The target is a DUF6314 family protein from Bacteroidota.

Target sequence: MDKRARNIFENLKGDWTLNRIIKDLNLNEINTASGVASFSQSSLDEIDSLYYVENGKLLLKKINKLINFTREYIYKIVDNQIDIILNDGVTKGNLFQTLIFENNEHELKGSEHICKLDRHNGKYYFIDKFNFYIEYTVNGPKTNLLIRTNYSKINNACL

Starting minibinder sequence: MGIHLSEENFQELKEAFKEIYEELAKTNPDAAEYMLELAQQLEHLFAPEQFEKLKAFVEEIIKKQ

Modelled complex:
Amino acid sequence: MDKRARNIFENLKGDWTLNRIIKDLNLNEINTASGVASFSQSSLDEIDSLYYVENGKLLLKKINKLINFTREYIYKIVDNQIDIILNDGVTKGNLFQTLIFENNEHELKGSEHICKLDRHNGKYYFIDKFNFYIEYTVNGPKTNLLIRTNYSKINNACL
Amino acid sequence: MGIHLSEENFQELKEAFKEIYEELAKTNPDAAEYMLELAQQLEHLFAPEQFEKLKAFVEEIIKKQ
Repeated sequence: MDKRARNIFENLKGDWTLNRIIKDLNLNEINTASGVASFSQSSLDEIDSLYYVENGKLLLKKINKLINFTREYIYKIVDNQIDIILNDGVTKGNLFQTLIFENNEHELKGSEHICKLDRHNGKYYFIDKFNFYIEYTVNGPKTNLLIRTNYSKINNACL
Repeated sequence: MGIHLSEENFQELKEAFKEIYEELAKTNPDAAEYMLELAQQLEHLFAPEQFEKLKAFVEEIIKKQ
């Protein structure tokens, strides 16, 4: 019995701060974001799904604008993998990525997503119970992006 | 991966692009190319439907010149 995905779900539950750095490696330019995210179980008997919501502010440095944003996903355990399903906008319900364990129980690789000529790849790194990060890359003829999002667990003693 | 902006924030983003283009176009003959490239750099930051709306808006403001 593979308990690795279940262990990740249990660790993910709750609230997190997020900090995101978006590097354009072709132009050597950086955009940043910060905010909060939550993973919640909608009911006690729905043990295979976590609802993800993030809210934050994105600094678009080149135009000097700070923009509020939100994003929603559903994380689902399917066998020993984790499906990430889009949960907002016109693409709600579509599969975004499937996470597969790679190397060890702390690292998951997302399925490659190809959009036009760009290749999208993501990888999750679970450092400990209170910290994980995602490295996401977009590579194509005119695109070379590295996006790193660091998550830190918010202290739940006050909640 | 993309974020979803509220209608108000998306309008604010469009207005920022228009202001930048109008100012740049006064002195830079490559302003249109710059704005299209700037919009393209943001493709993966936003939900696909919002990116397409932003790109169409940028193309529209360029054509009015």

Nothing was measured in a lab: the structures were computed, and each effect was judged from how a prediction model rated the interface.

Variant 1 carried L42G, in the binder's second helix. The starting design had no reliable placement on the target, so L42 had no contacts that could be trusted. The mutation was predicted to impair binding, and the starting design remained the current lead. The variant's placement was also uncertain. Glycine removes a hydrophobic side chain and tends to destabilize helices, so the cost may have been to the binder's own fold.

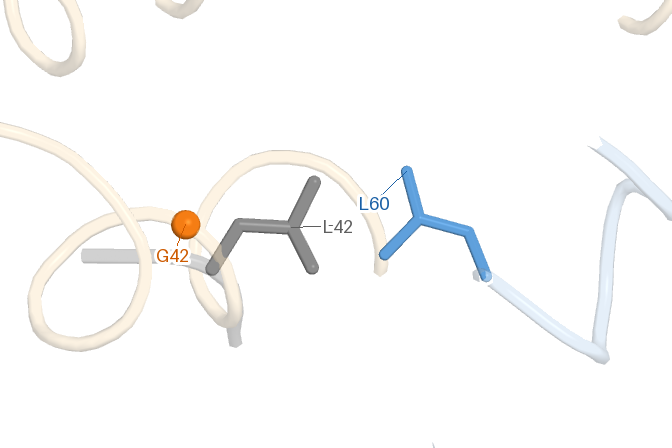
The L42G site near target L60, with the old side chain in gray, the new one in orange and target residues in blue. Only one of the repeated predictions is pictured each time, with dashes for its possible hydrogen bonds; some don't hold up in repeat predictions, and the text doesn't count them.

Variant 2 made Y34H, also in helix 2, where the tyrosine had no established target partner. Predicted binding was essentially unchanged, and the mutation was not kept. A smaller, more polar ring left the binder's position just as unresolved.

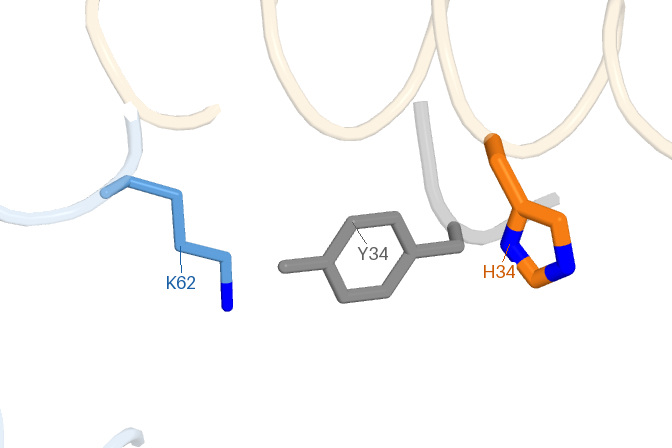
Close-up of Y34H with target K62.

Variant 3 returned to L42, still without defined contacts, with L42I. This was predicted to be harmless but brought no gain, so the lead stayed. No reliable complex emerged. Isoleucine retains the hydrophobic bulk that glycine lacks, which may be why it was better tolerated.

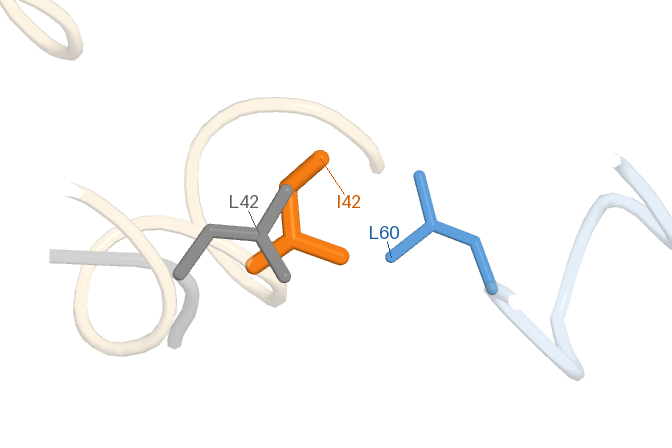
Close-up of L42I with target L60.

Variant 4 introduced E49W in helix 3, replacing a glutamate that could not be assigned any contacts. Predicted affinity stayed about level, and the tryptophan was dropped. The binder still had no settled position, so this said little about how the target would receive a large aromatic group there.

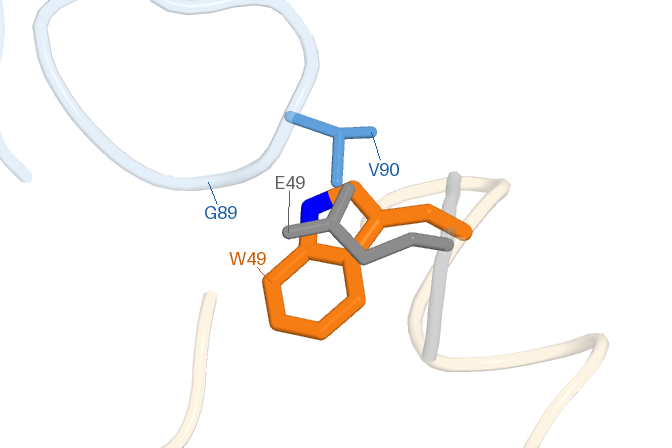
Close-up of E49W with target G89 and V90.

Variant 5 combined Y34M in helix 2 with E49L and E52H in helix 3. None of the old residues had a dependable contact. The combination was predicted to bind worse and was discarded. It removed an aromatic ring and two negative charges at once, and with the complex still unresolved, the loss could not be traced to any one change.

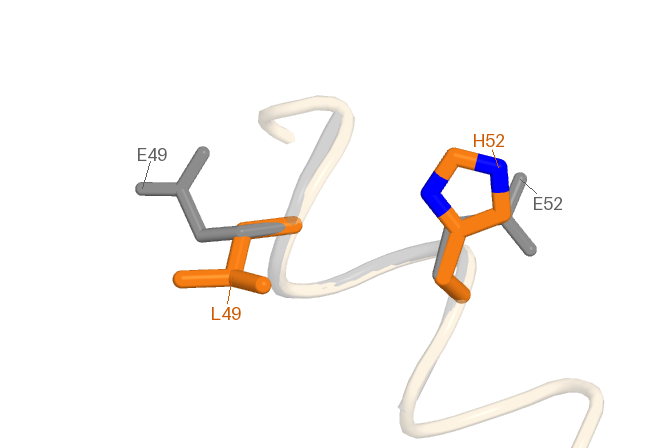
Close-up of E49L and E52H, with the old binder overlaid on the new pose and no target residue near enough to be drawn.

Variant 6 made L45V in the loop between helices 2 and 3, where the leucine's partners were likewise unknown. Predicted binding hardly moved, and L45 was retained. Shortening this hydrophobic side chain did not give the binder a defined place on the target.

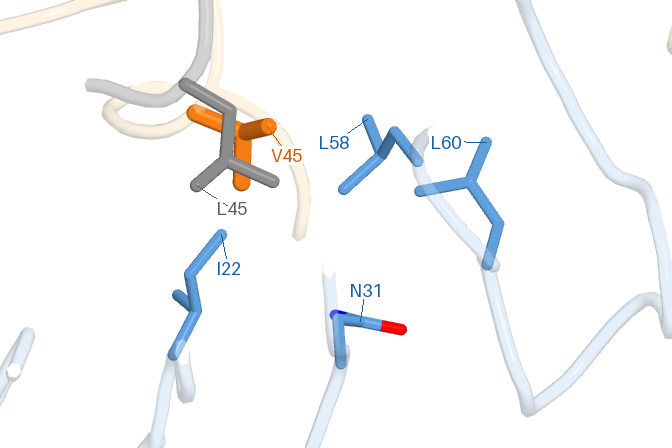
Close-up of L45V with target I22, N31, L58 and L60.

Variant 7 brought together M1F at the N-terminus and F17V and I20M in helix 1, all at positions without trustworthy contacts. The set was predicted to be neutral and was not adopted. Each mutation exchanged one hydrophobic shape for another, and the placement remained uncertain. Opposing effects could have cancelled, so the result did not show that each was harmless alone.

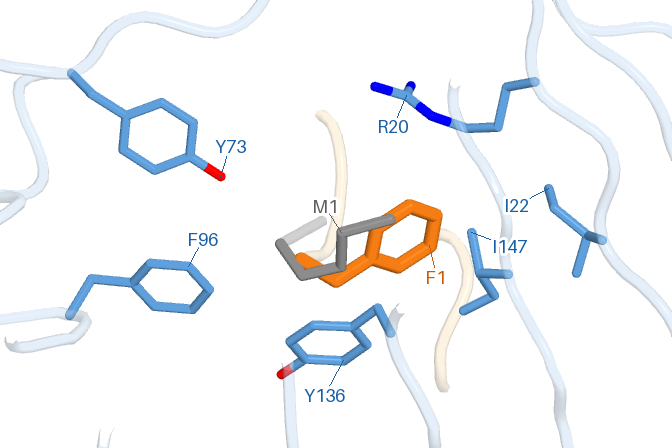
Close-up of M1F with target R20, I22, Y73, F96, Y136 and I147.

Variant 8 carried H4Q in the N-terminal loop, where the histidine had no identifiable partner. There was no real change in predicted affinity, and the lead stood. Glutamine, another polar side chain capable of hydrogen bonding, also failed to yield a convincing complex.

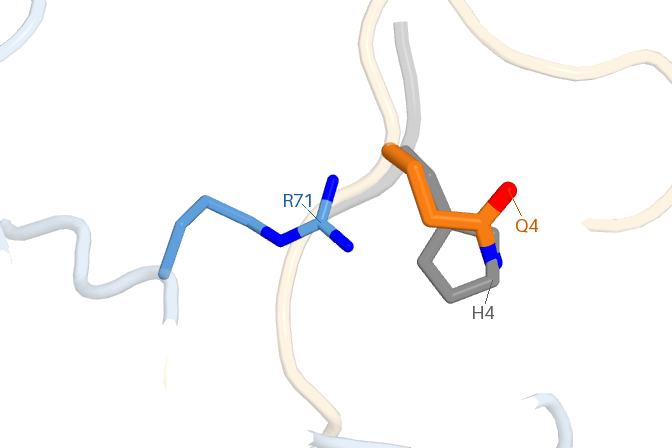
Close-up of H4Q with target R71, with the old binder overlaid on the new pose.

Variant 9 replaced three leucines, none with reliable target contacts: L5M in the N-terminal loop, L13Y in helix 1 and L38K in helix 2. Predicted binding was reduced, so all three leucines stayed. The variant had no credible placement either. A bulky phenol or a charged lysine could have disturbed the hydrophobic packing between helices, but the mutations were not tested separately.

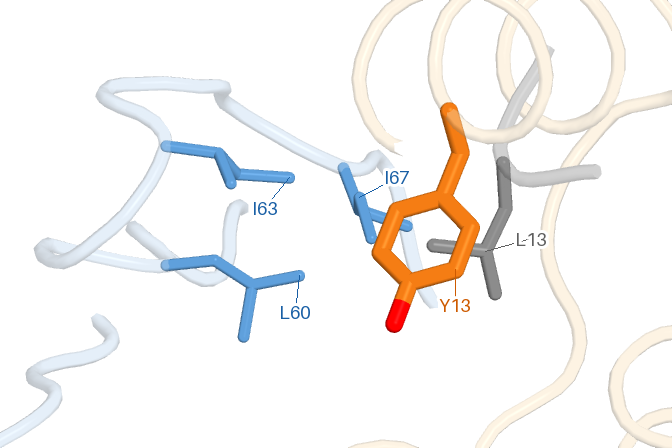
Close-up of L13Y with target L60, I63 and I67.

Variant 10 made I3V in the N-terminal loop, at an isoleucine with no defined contacts. Predicted affinity rose sharply, and this variant became the current lead. The binder now had a credible position, with V3 packed against F69 on a target strand. Valine keeps isoleucine's β-branching, which suits an extended backbone, but is one carbon smaller. It may have let the N-terminal segment lie closer along that strand, although this contact alone did not explain so large a gain.

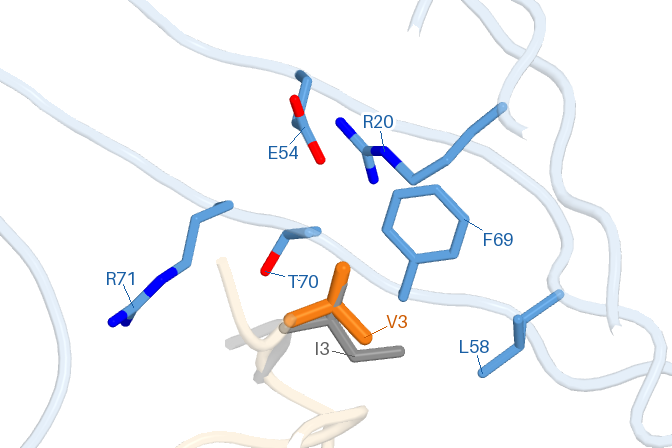
Close-up of I3V with target R20, E54, L58, F69, T70 and R71.

Variant 11 added E49V to the new lead, in which E49 rested against V90 in a target loop. The mutation was predicted to impair binding severely and was rejected. V49 still touched target V90. Elsewhere, binder H4 gained contact with target R71, while binder H44 lost its packing against target D118. Pairing two valines might have looked favorable, but a short, β-branched residue is a poor helix former and has none of glutamate's polar reach. The changes at other positions suggested that the binder had shifted.

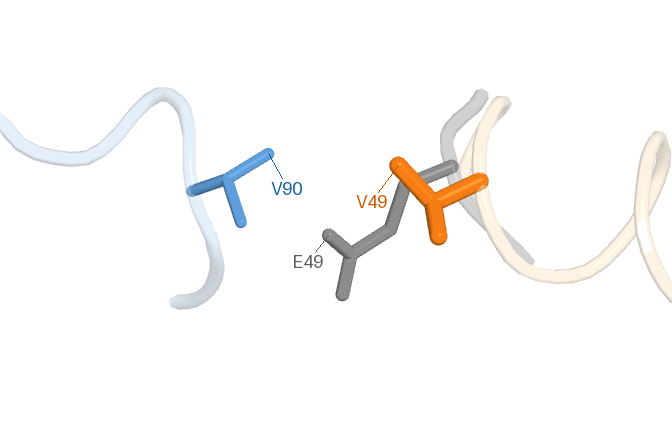
Close-up of E49V with target V90.

Variant 12 combined H4R in the N-terminal loop with Q41T and E43K in helix 2. In the lead, H4 formed a backbone-to-backbone hydrogen bond with target T70. Q41 lay against target L27 and hydrogen-bonded to target K62, and E43 sat near the similarly charged target D118. Predicted binding was improved, and all three mutations were carried forward.

R4 kept the backbone bond and added packing against target T70, R71, D88 and G89, though it brought its positive charge close to that of R71. T41 kept the L27 contact but lost the bond to K62, and K43 only grazed D118. The broader contact at position 4 and the relief of repulsion at position 43 were both plausible contributors, but this variant could not separate them.

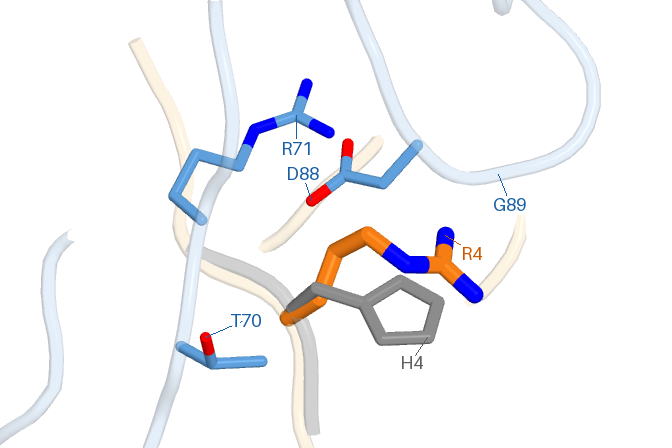
Close-up of H4R with target T70, R71, D88 and G89.

Variant 13 made A47L in the loop before helix 3, where the alanine just brushed target R71. It was predicted to bind better and took over as the current lead. L47 packed against R71, presumably using its greater reach to meet the nonpolar part of the arginine. Binder R4 gave up its contacts with target R71 and G89, escaping the nearby positive charge, and formed salt bridges with target E72 and D88. Binder F46 also gained packing against target L60. The benefit probably came both from the leucine's own contact and from the better electrostatic setting of R4.

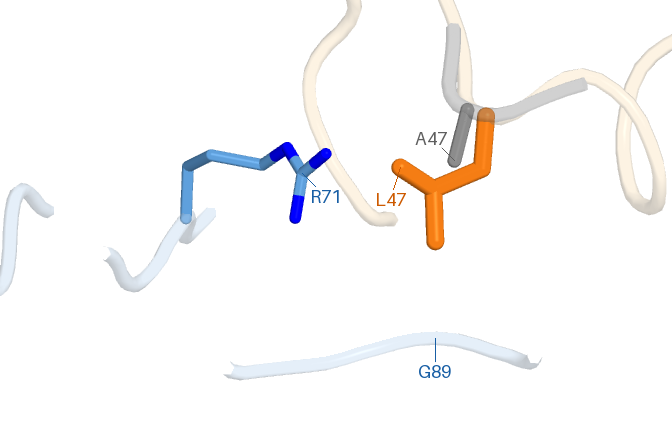
Close-up of A47L with target R71 and G89.

Variant 14 carried L5N in the N-terminal loop. The leucine had been nestled against target I67 and F69. Predicted affinity fell steeply, and L5 was kept. N5 made only glancing contact with target I67 and N68 and no longer packed against F69. Asparagine resembles leucine in outline, but its polar amide is costly to remove from water, which likely made it a poor partner for this hydrophobic patch.

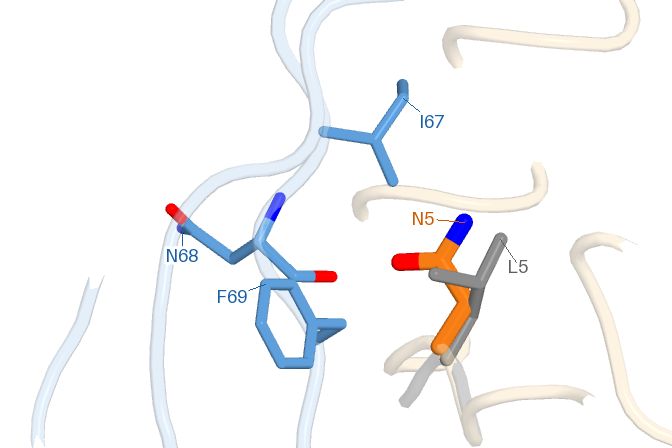
Close-up of L5N with target I67, N68 and F69.

Variant 15 tried L42I again, now in a lead where L42 packed against target L60. Predicted binding was about the same, and the lead was left as it was. I42 made only faint contact with L60. Close packing between these two residues therefore seemed dispensable, at least while position 42 remained large and hydrophobic.

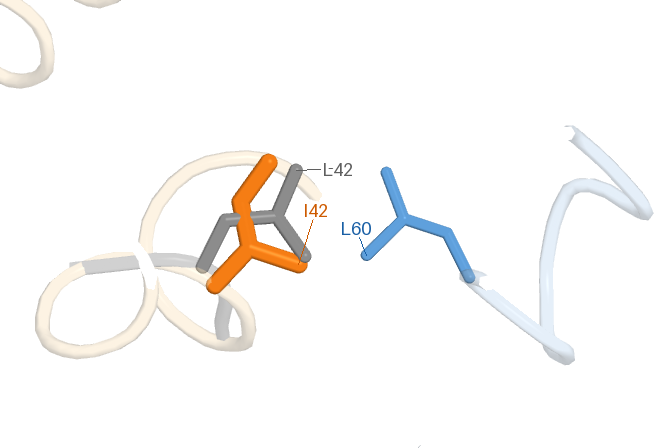
Close-up of L42I with target L60.

Variant 16 made K43L in helix 2. In the current lead, K43 formed a salt bridge with target D118. The mutation was predicted to be harmful and was not retained. L43 had no persistent contact with the target. Leucine suits a helix but offers nothing to a carboxylate, so the lost charge pair was the likely cause. This supported a real contribution from the lysine, which had entered alongside two other mutations.

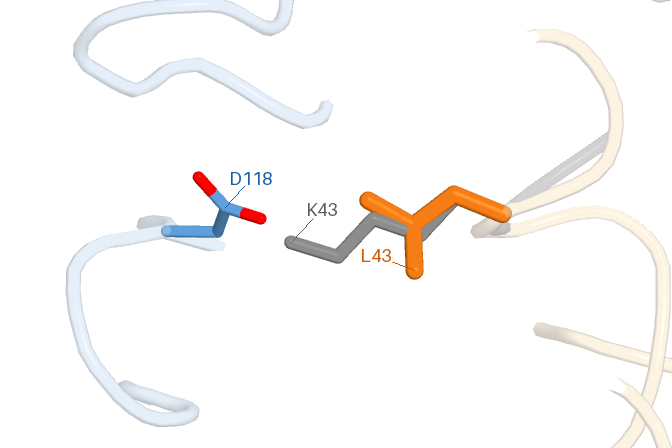
Close-up of K43L with target D118.

Variant 17 introduced L47N at the loop leucine that lay against target R71. It was predicted to bind much worse, so the leucine stayed. N47 held no lasting target contact, and the binder's N-terminus rearranged. M1 lost its packing on target Y136, R4 lost its packing on target D88, and the backbone hydrogen bond to target R71 passed from G2 to M1. Binder Y34 gained a contact with target K62. Together with A47L, this suggested that a sizeable nonpolar side chain against R71 helped hold the N-terminal segment in place, a role that neither alanine nor asparagine filled as well.

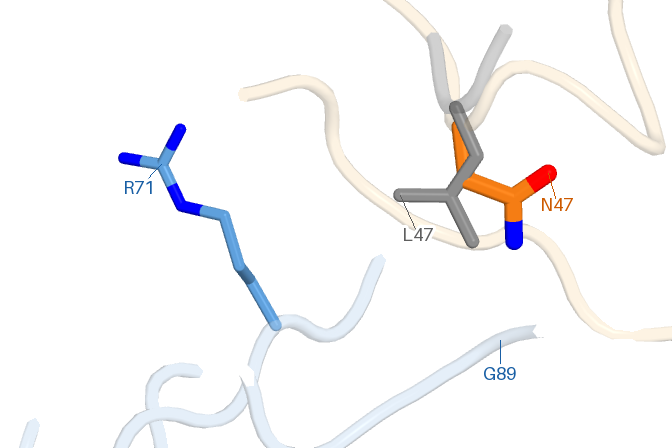
Close-up of L47N with target R71 and G89.

Variant 18 carried E12Q in helix 1, where the glutamate was only marginally in contact with target K65. The mutation was predicted to be harmless, with no gain, and was not taken forward. Q12 had no consistent target partner. Although glutamate and lysine carry opposite charges, this pair was probably too loose and too exposed to matter much.

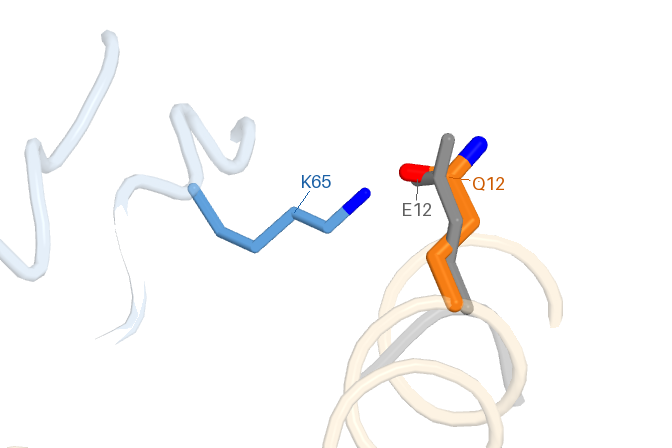
Close-up of E12Q with target K65.

Variant 19 made E49M in helix 3. In the current lead, E49 both packed against target V90 and hydrogen-bonded to its backbone. Predicted binding was reduced, and the glutamate was kept. M49 made no sustained target contact, and binder A16 lost its packing against target K65. Methionine is long and well suited to a helix, so the missing carboxylate was the likelier problem. That reading also fitted E49V. The neutral result for E49W had come from a binder with no settled position, which may have had no such interaction to lose.

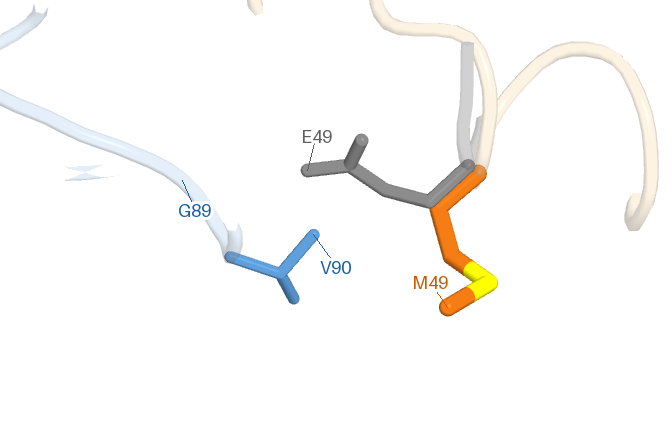
Close-up of E49M with target G89 and V90.

The best design overall was variant 13, carrying I3V, H4R, Q41T, E43K and A47L. It was predicted to bind far better than the starting design, and its interface was modelled with confidence.

Final sequence: MGVRLSEENFQELKEAFKEIYEELAKTNPDAAEYMLELAQTLKHLFLPEQFEKLKAFVEEIIKKQ

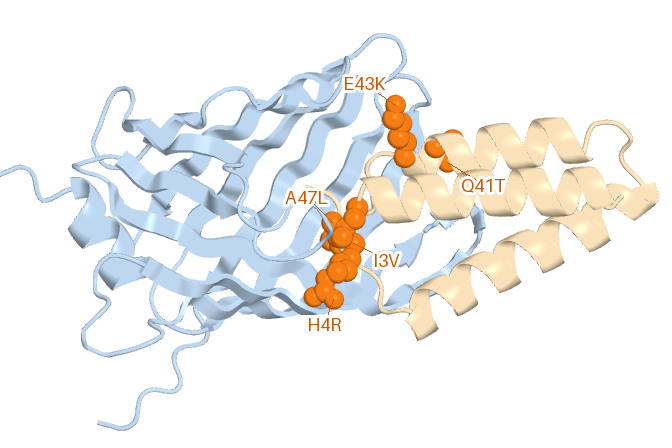
The whole final complex, with the target in pale blue, the binder in pale orange and the side chains that differ from the start as orange spheres.

Against this target, the predictions favored an N-terminal segment lying along the strand that holds target F69, T70 and R71, attached by backbone hydrogen bonds from binder G2 and R4. Valine was strongly preferred to isoleucine at binder position 3, and position 5 called for a hydrophobic residue such as leucine against target I67 and F69. Leucine at binder position 47 covered target R71, and in its presence R4 paired with target E72 and D88, although the arginine's own contribution was never isolated. The favored polar anchors were a lysine at binder position 43, facing target D118, and a glutamate at position 49, reaching the backbone of target V90.

Other modelled contacts were less well tested. Binder L13, F17, I20 and L38 covered target I63 and I67, while L42, L45 and F46 met target I22, L58 and L60. Binder M1 lay against target F96 and Y136, and H44 hydrogen-bonded to target D118 and T143. Isoleucine was tolerated at position 42, as was glutamine at 12. The predictions argued against asparagine at the hydrophobic positions 5 and 47, against nonpolar replacements for K43 or E49 once the binder was seated, and, on weaker evidence, against glycine at position 42.